# Fitting a helical minibinder to an AbiEi antitoxin domain

This site mixes aromatic rings, aliphatic side chains and prolines with arginines and exposed backbone. A binder must cover the greasy surfaces while leaving each polar group either a partner or access to water.

The target is an AbiEi antitoxin C-terminal domain-containing protein from an Actinomycetes bacterium, and the binder has 64 residues in three helices. All structures and effects on binding described here are computed predictions, not measurements.

Target sequence: MTVADLQTFSIAEQHALVLDGIARRSWHSIAPLAPIDPVAFRLQAIMPRDAERAVAVGITAVWVLGLTLTPPRTVEIAGIDGVRLYDTRREVRVREMAIPLGDCHRFGGYLVTTPNRTAADIARYGAEDTEAVLQQIAAHPDFDAEKVCDVFARTPHLPYVRRARRRLRSTLTHPVGVINAIDPSNTVQQPL

Starting binder: SEPELVAKLLYLLEMLGQAKNDPRAFEFVISMFENFVDKQVDDPELREKFREIFQEAVERLRGQ

Predicted starting complex, target first:
Amino acid sequence: MTVADLQTFSIAEQHALVLDGIARRSWHSIAPLAPIDPVAFRLQAIMPRDAERAVAVGITAVWVLGLTLTPPRTVEIAGIDGVRLYDTRREVRVREMAIPLGDCHRFGGYLVTTPNRTAADIARYGAEDTEAVLQQIAAHPDFDAEKVCDVFARTPHLPYVRRARRRLRSTLTHPVGVINAIDPSNTVQQPL
Amino acid sequence: SEPELVAKLLYLLEMLGQAKNDPRAFEFVISMFENFVDKQVDDPELREKFREIFQEAVERLRGQ
């Protein structure tokens, strides 16, 4: 966490936290706290003990990537390249998915599906609120509808691909109650 | 390290504030804090200090 992350609290609250000596105990001058990677931190909080072949997927990946403030009710993980995972925690749902490493980003030694793979998976398996979730993913700077379609093209035999394409097109032409991030390089969403 | 632990605490406090209007998100952040303290904060005095800070934030946000 950086000094910028403190800006969500009032000046008085920030001052109280710092003056308790937590941020300055070992320092001779005012300096920012050690930075953390928020994605890596969220992954560390949810991953199993032996996580080297686990990847966060689905709605869990949406939250891990910072695309929603609401944490998931369950932690969804899958094995890279279809590796079988075992996790007995009640809040964990092991998904049987073959996720290639090329569809993942690594943060702090942990894996999460890219925004584009996450969108493809949500579009196939999502429930009635799928289009709202896709709107949130579309706000990510790395989102690229052509890359989502490339995932569909690489996985033509998976169930619900036609529905997934339809949901993606609908999302890009009729946004539903979501404040979209504006990428300076792409100020107008284009149809698929 | 202690600076990293403090940064994680401050990040959890930010998440708690962002979740104040969603009870399920609010409770999930509390559980993330408990896991963080139990697994990563070995010093008992620091652990108690972190719990005091976090609990005050919880009470402040619930009381509005």

At the start, the binder's first helix lies against target Ile36 and Phe41, and its second against target Trp63 and Pro71. Every edit is made to the binder, in the best version so far, called the working design.

## Design 1: Tyr11→Leu

Tyr11→Leu: a worse binder, by prediction. In helix 1, the tyrosine rests against target Ile36, Pro38 and Phe41 and hydrogen bonds to target Arg42. With leucine, the binder cannot be placed reliably, plausibly because it loses both the broad ring and the hydroxyl. Tyrosine stays.

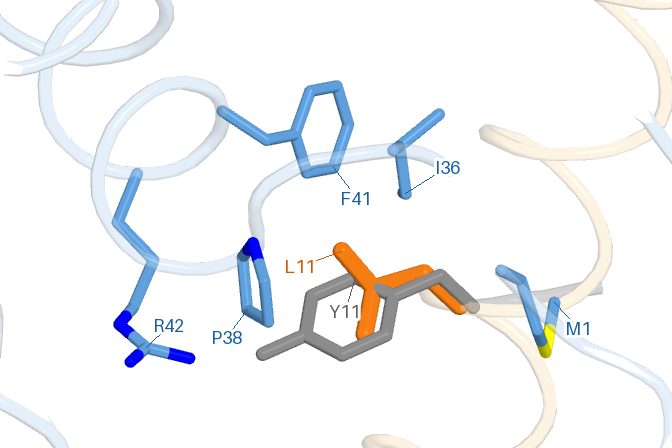
Tyr11→Leu, laid onto the earlier pose near target Ile36, Pro38, Phe41 and Arg42, with the old side chain gray, the new one orange and target residues blue. Only one of the repeated predictions is pictured each time, with dashes for its possible hydrogen bonds; a bond that most other predictions lack is treated as absent in the text.

## Design 2: Pro3→Leu + Val6→Trp

When Pro3→Leu + Val6→Trp is introduced, predicted binding holds steady. Early in helix 1, leucine meets target Ala34, which proline only grazes, but tryptophan loses valine's contact with target Ile22. The binder shifts, bringing its Lys39 against target Arg49. Gains and losses may cancel, and neither edit is kept.

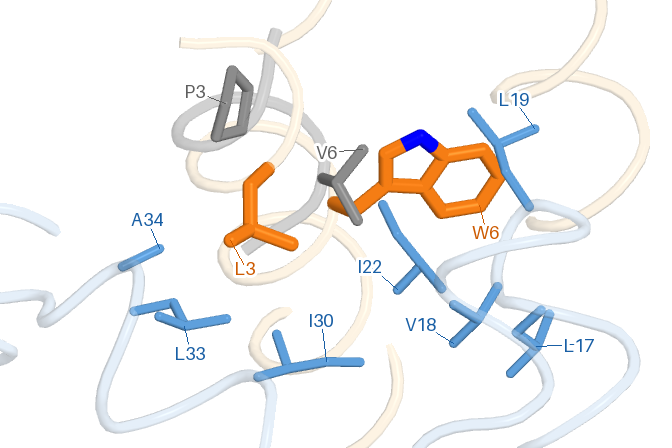
Pro3→Leu + Val6→Trp, with target Ile22, Leu33 and Ala34.

## Design 3: Glu2→Lys

The Glu2→Lys mutant is expected to bind much as the working design does. The glutamate, at the start of helix 1, has no stable partner. Lysine reaches target Val3, and a shift brings binder Val6 against target Leu6. These contacts apparently add little, and the edit is dropped.

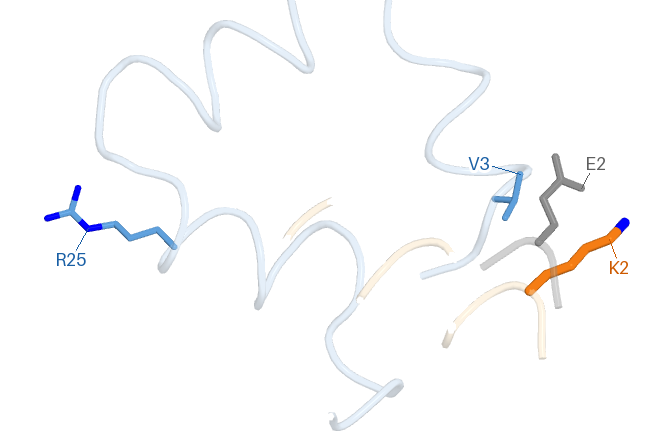
Glu2→Lys, with target Val3 and Arg25.

## Design 4: Phe28→Gly

Phe28→Gly: a weaker predicted binder. This helix 2 phenylalanine lies against target Trp63 and Pro71, whose rings are good partners for an aromatic side chain. Glycine leaves no dependable binding arrangement, probably because it uncovers that surface and makes the helix more flexible. Phenylalanine stays.

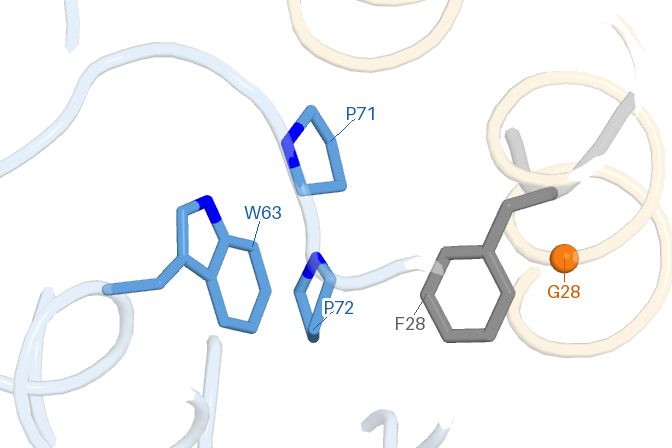
Phe28→Gly, with target Trp63, Pro71 and Pro72.

## Design 5: Leu10→Phe

With Leu10→Phe in the working design, modelled binding is about the same. This helix 1 position keeps its contact with target Leu33 and trades target Leu17 for Leu19. As the pose moves, binder Glu4 meets target Ala34 and binder Lys39 meets target Arg49. Either hydrophobic side chain seems adequate, and leucine is retained.

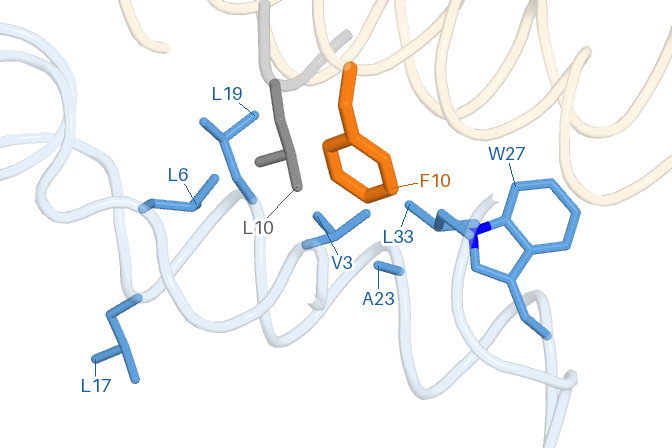
Leu10→Phe, with target Leu17, Leu19 and Leu33.

## Design 6: Ala7→Gly + Phe28→Tyr

The Ala7→Gly + Phe28→Tyr mutant is predicted to bind less avidly than the working design. Binder Ala7 grazes target Leu33, Ala34 and Ile36, while binder Phe28 covers target Trp63 and Pro71. The mutant's placement is uncertain. Glycine may loosen helix 1, or tyrosine may push a hydroxyl into nonpolar surroundings, but the two effects cannot be separated. Both edits are discarded.

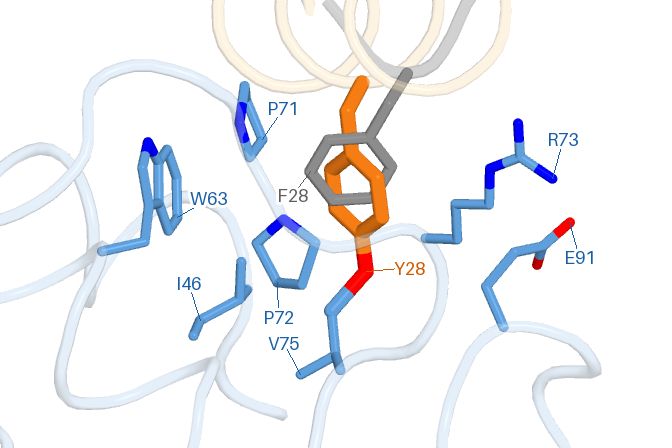
Phe28→Tyr, with target Ile46, Trp63, Pro71 and Val75.

## Design 7: Pro3→Glu + Glu14→Asp

Pro3→Glu + Glu14→Asp: no real change in predicted binding. In helix 1, the new glutamate brushes target Ala34, as proline does, and also Leu33. Neither acid at position 14 finds a lasting partner. Binder Lys39 shifts against target Arg49, but the edited residues appear peripheral, and neither edit is kept.

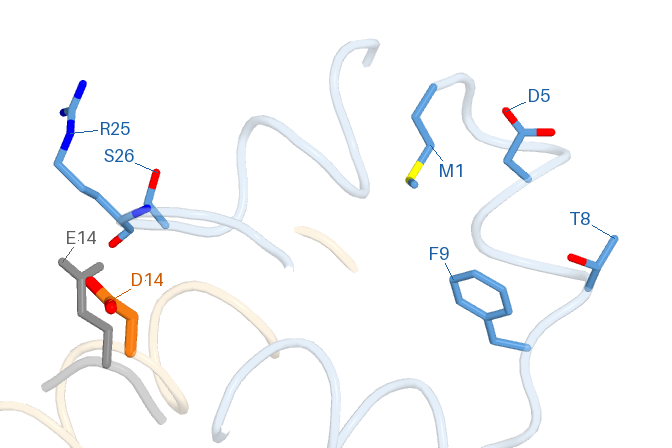
Glu14→Asp, with target Thr8, Phe9 and Arg25.

## Design 8: Gln18→Glu + Leu46→Ile

When Gln18→Glu + Leu46→Ile is introduced, computed binding stays about level. Position 18, in helix 1, loses a faint contact with target Leu69, and position 46, in helix 3, stays off the interface. In the shifted pose, binder Pro3 meets target Leu33 and binder Tyr11 loses its hydrogen bond to target Arg42, hinting that this bond is not all the tyrosine offers. The working design is unchanged.

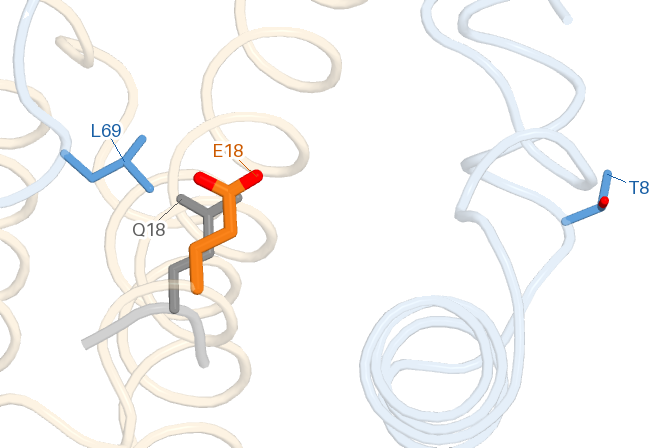
Gln18→Glu, with target Thr8 and Leu69.

## Design 9: Leu46→Asp

The Leu46→Asp mutant is expected to bind about as well as the working design. Although the pose moves, neither side chain engages the target from helix 3, which probably explains why so sharp a chemical change is tolerated. Leucine stays.

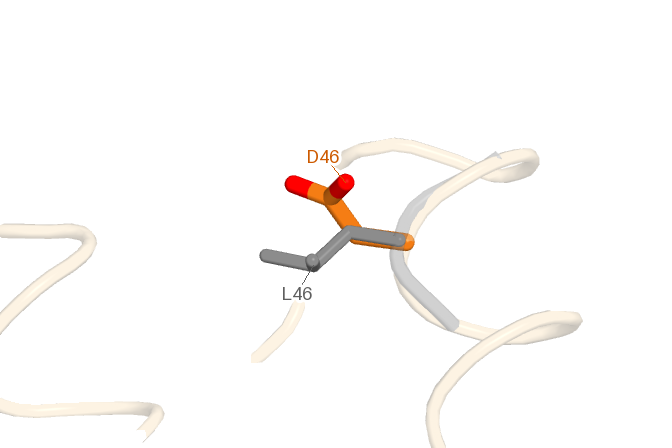
Leu46→Asp, with the old binder laid onto the new pose and no target residue near enough to draw.

## Design 10: Leu12→Glu

Leu12→Glu: a poorer binder in the prediction. This helix 1 leucine presses against target Phe41, and with glutamate no convincing pose emerges. A carboxylate is costly to strip of water, and a phenyl ring likely offers it little in return. The edit is dropped.

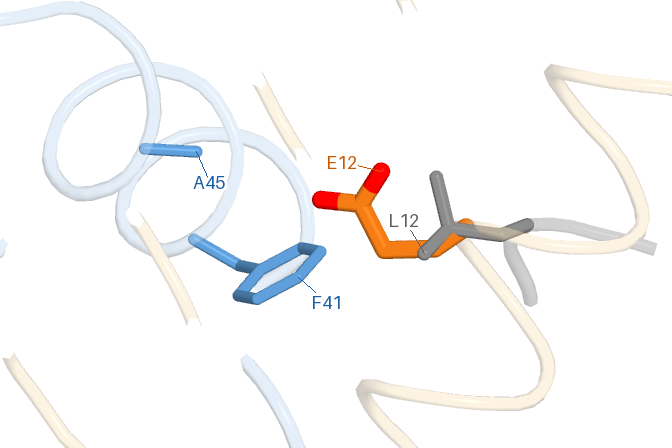
Leu12→Glu, with target Phe41 and Ala45.

## Design 11: Glu2→Val

When Glu2→Val enters the working design, predicted binding holds steady. The binder shifts, and valine touches target Ile22 where glutamate has no regular contact. As with lysine, an added contact at this tip of helix 1 seems to matter little. Glutamate stays.

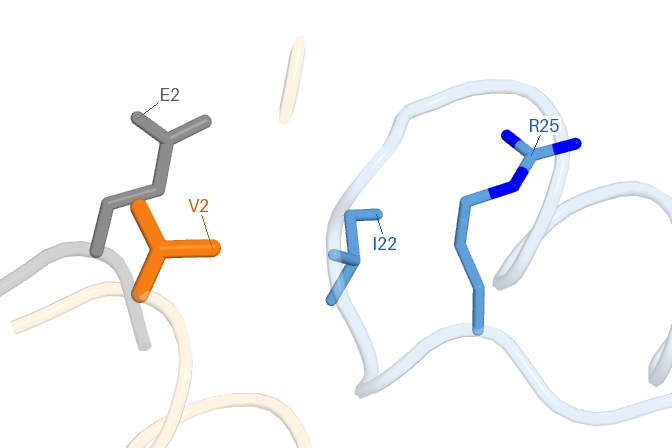
Glu2→Val, with target Ile22 and Arg25.

## Design 12: Glu4→Asp

The Glu4→Asp mutant is predicted to bind less tightly than the working design. The glutamate only skims target Ala34 and Ile36, yet shortening it leaves the binder's position in doubt. The contacts do not explain this, though aspartate's lower helix propensity might unsettle helix 1. The edit is discarded.

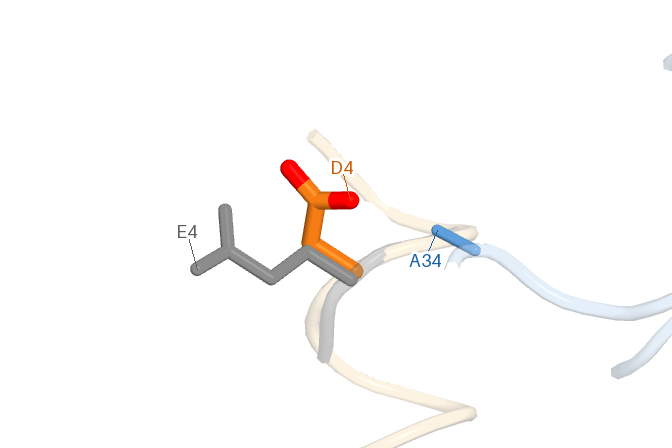
Glu4→Asp, laid onto the earlier pose beside target Ala34.

## Design 13: Leu9→Val + Leu12→Lys

Leu9→Val + Leu12→Lys: a worse predicted binder. Binder Leu9 has no stable target contact, whereas binder Leu12 meets target Phe41, and the mutant cannot be docked with confidence. A penalty for charge beside that ring would fit the glutamate result, but valine could also weaken helix 1. Both leucines stay.

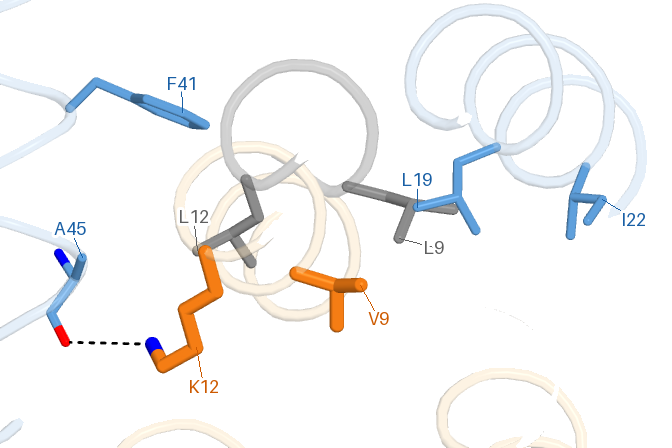
Leu9→Val + Leu12→Lys, with target Leu19, Ile22, Phe41 and Ala45.

## Design 14: Glu4→Ile

When Glu4→Ile is introduced, modelled binding declines. The pose becomes uncertain, and glutamate's light contact with target Ala34 and Ile36 again offers no explanation. Both isoleucine and aspartate generally favor helices less than glutamate does, so the cause may lie within helix 1. Glutamate is retained.

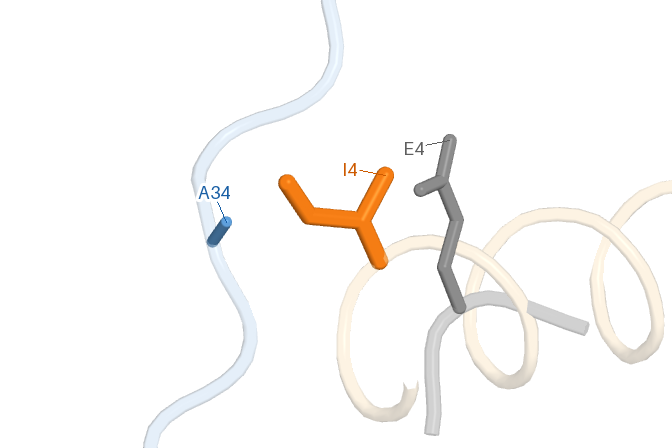
Glu4→Ile, with target Ala34.

## Design 15: Lys8→Gly

The Lys8→Gly mutant is expected to bind more avidly than the working design. From helix 1, lysine lies against target Ile36 and Phe41 and hydrogen bonds to target Gln44. Glycine only grazes the first two, but the binder resettles and helix 2 gains contacts. Binder Phe36 meets target Phe41, binder Asp38 forms a backbone hydrogen bond with target Arg49, and binder Lys39 rests against that arginine.

Removing a long, charged side chain may let the helices seat better. The Lys39 contact alone is an unlikely cause, since it also appears in designs with no predicted gain. This becomes the working design.

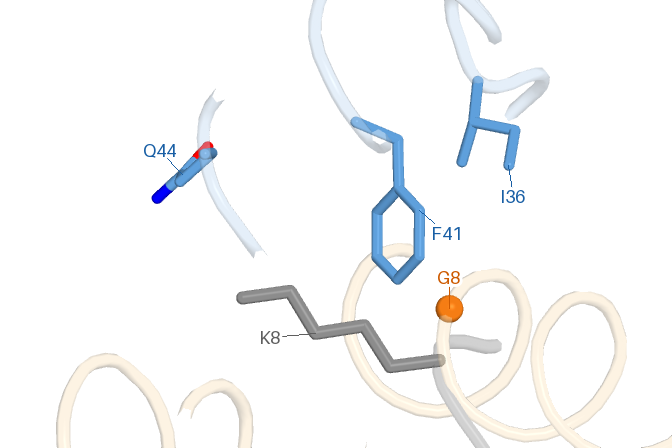
Lys8→Gly, with target Ile36, Phe41 and Gln44.

## Design 16: Met15→Ile

Met15→Ile: a far better binder, by prediction. Methionine in helix 1 contacts target Trp63, and isoleucine keeps that contact while adding target Pro71. The pose adjusts so that binder Ala19 also meets target Pro71 and binder Phe28 reaches target Thr74. The branched, less flexible side chain probably fits the tryptophan and proline rings more snugly. The edit is carried forward.

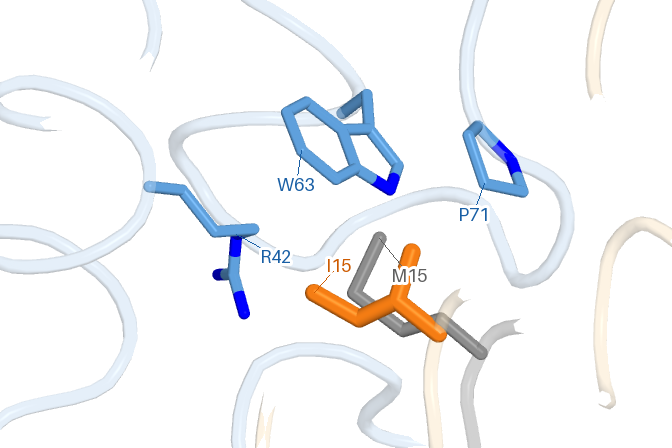
Met15→Ile, with target Arg42, Trp63 and Pro71.

## Design 17: Arg24→Gly + Ala25→Gln

When Arg24→Gly + Ala25→Gln is introduced, predicted binding improves greatly. Early in helix 2, binder Arg24 lies against target Arg73, while binder Ala25 only skims the target loop from Thr70 to Arg73. In the new pose, glycine hardly meets target Arg73. Glutamine hydrogen bonds to target Thr70 and to the backbone of target Pro71, and also rests against that proline.

Removing a positive charge beside another may help, as may giving the loop a polar partner, but neither edit is tested alone. Both join the working design.

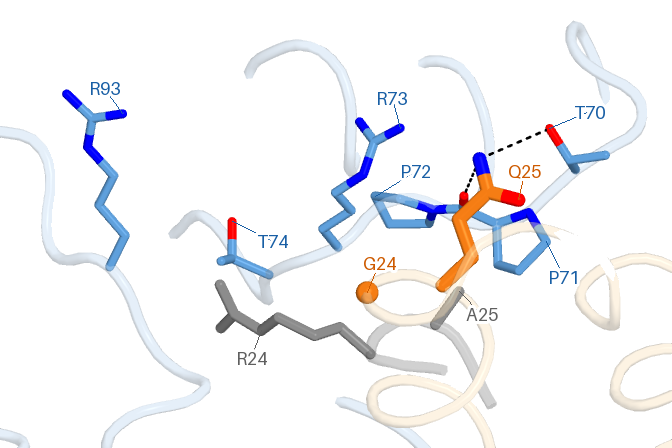
Arg24→Gly + Ala25→Gln, with target Thr70, Pro71, Pro72 and Arg73.

## Design 18: Leu12→His + Leu13→Lys

The Leu12→His + Leu13→Lys mutant is predicted to bind far less avidly than the working design. In helix 1, Leu12 covers target Phe41 and Leu13 brushes target His15. With both replaced, no trustworthy pose remains. Losing nonpolar contact with target Phe41 would fit the other position 12 variants, although the lysine may contribute. Neither edit is kept.

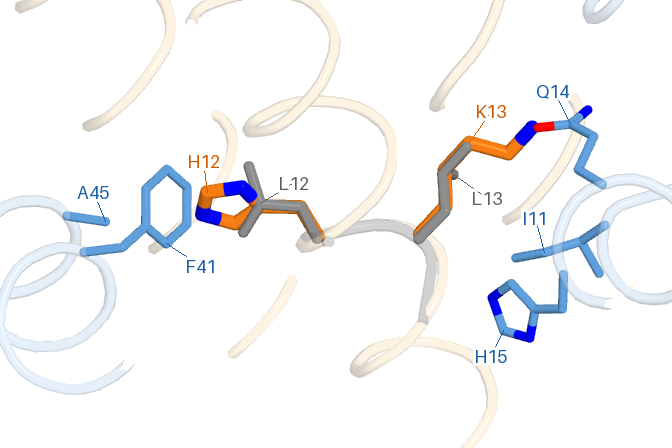
Leu12→His + Leu13→Lys, laid onto the earlier pose near target His15, Phe41 and Ala45.

## The final design

The best design carries Lys8→Gly + Met15→Ile + Arg24→Gly + Ala25→Gln. It is predicted to bind far better than the starting binder, and its interface is modelled with confidence.

Final binder: SEPELVAGLLYLLEILGQAKNDPGQFEFVISMFENFVDKQVDDPELREKFREIFQEAVERLRGQ

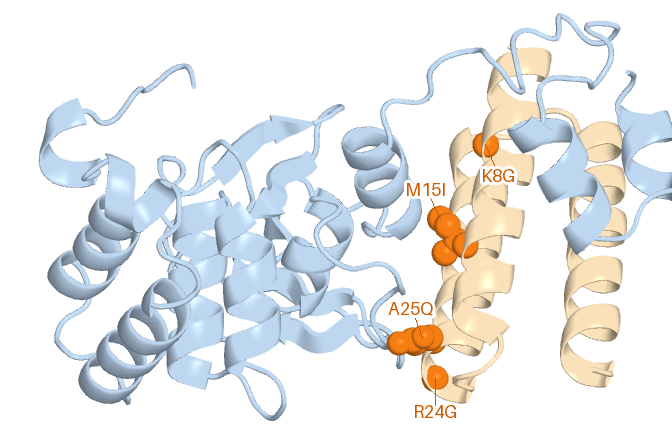
The final complex, with the target pale blue, the binder pale orange and side chains that differ from the start as orange spheres.

## What this target wants from a binder

The predictions favor nonpolar cover over two patches. Around target Phe41, that means tyrosine at binder position 11, leucine at 12 and phenylalanine at 36. Around target Trp63 and Pro71, it means a branched isoleucine at binder position 15 and a phenylalanine ring at 28. Binder Met32 spans both patches.

Polar partners border this core. Binder Tyr11 hydrogen bonds to target Arg42, binder Gln25 engages target Thr70 and Pro71, and binder Asp22 forms a salt bridge with target Arg73. Binder Asn35 and Lys39 hydrogen bond to the target backbone around Met47, and binder Asp38 engages target Arg49. Positions 22, 32, 35, 36, 38 and 39 are never edited, so their roles rest on modelled contacts alone.

The predictions also favor glycine over lysine at binder position 8, and glycine at 24 when paired with glutamine at 25. The edits tried at positions 2, 3, 6, 10, 14, 18 and 46 make little difference. The changes to avoid, on this computed evidence, are removing the ring at 11 or 28, putting a charged or polar side chain at 12, and replacing Glu4 with aspartate or isoleucine.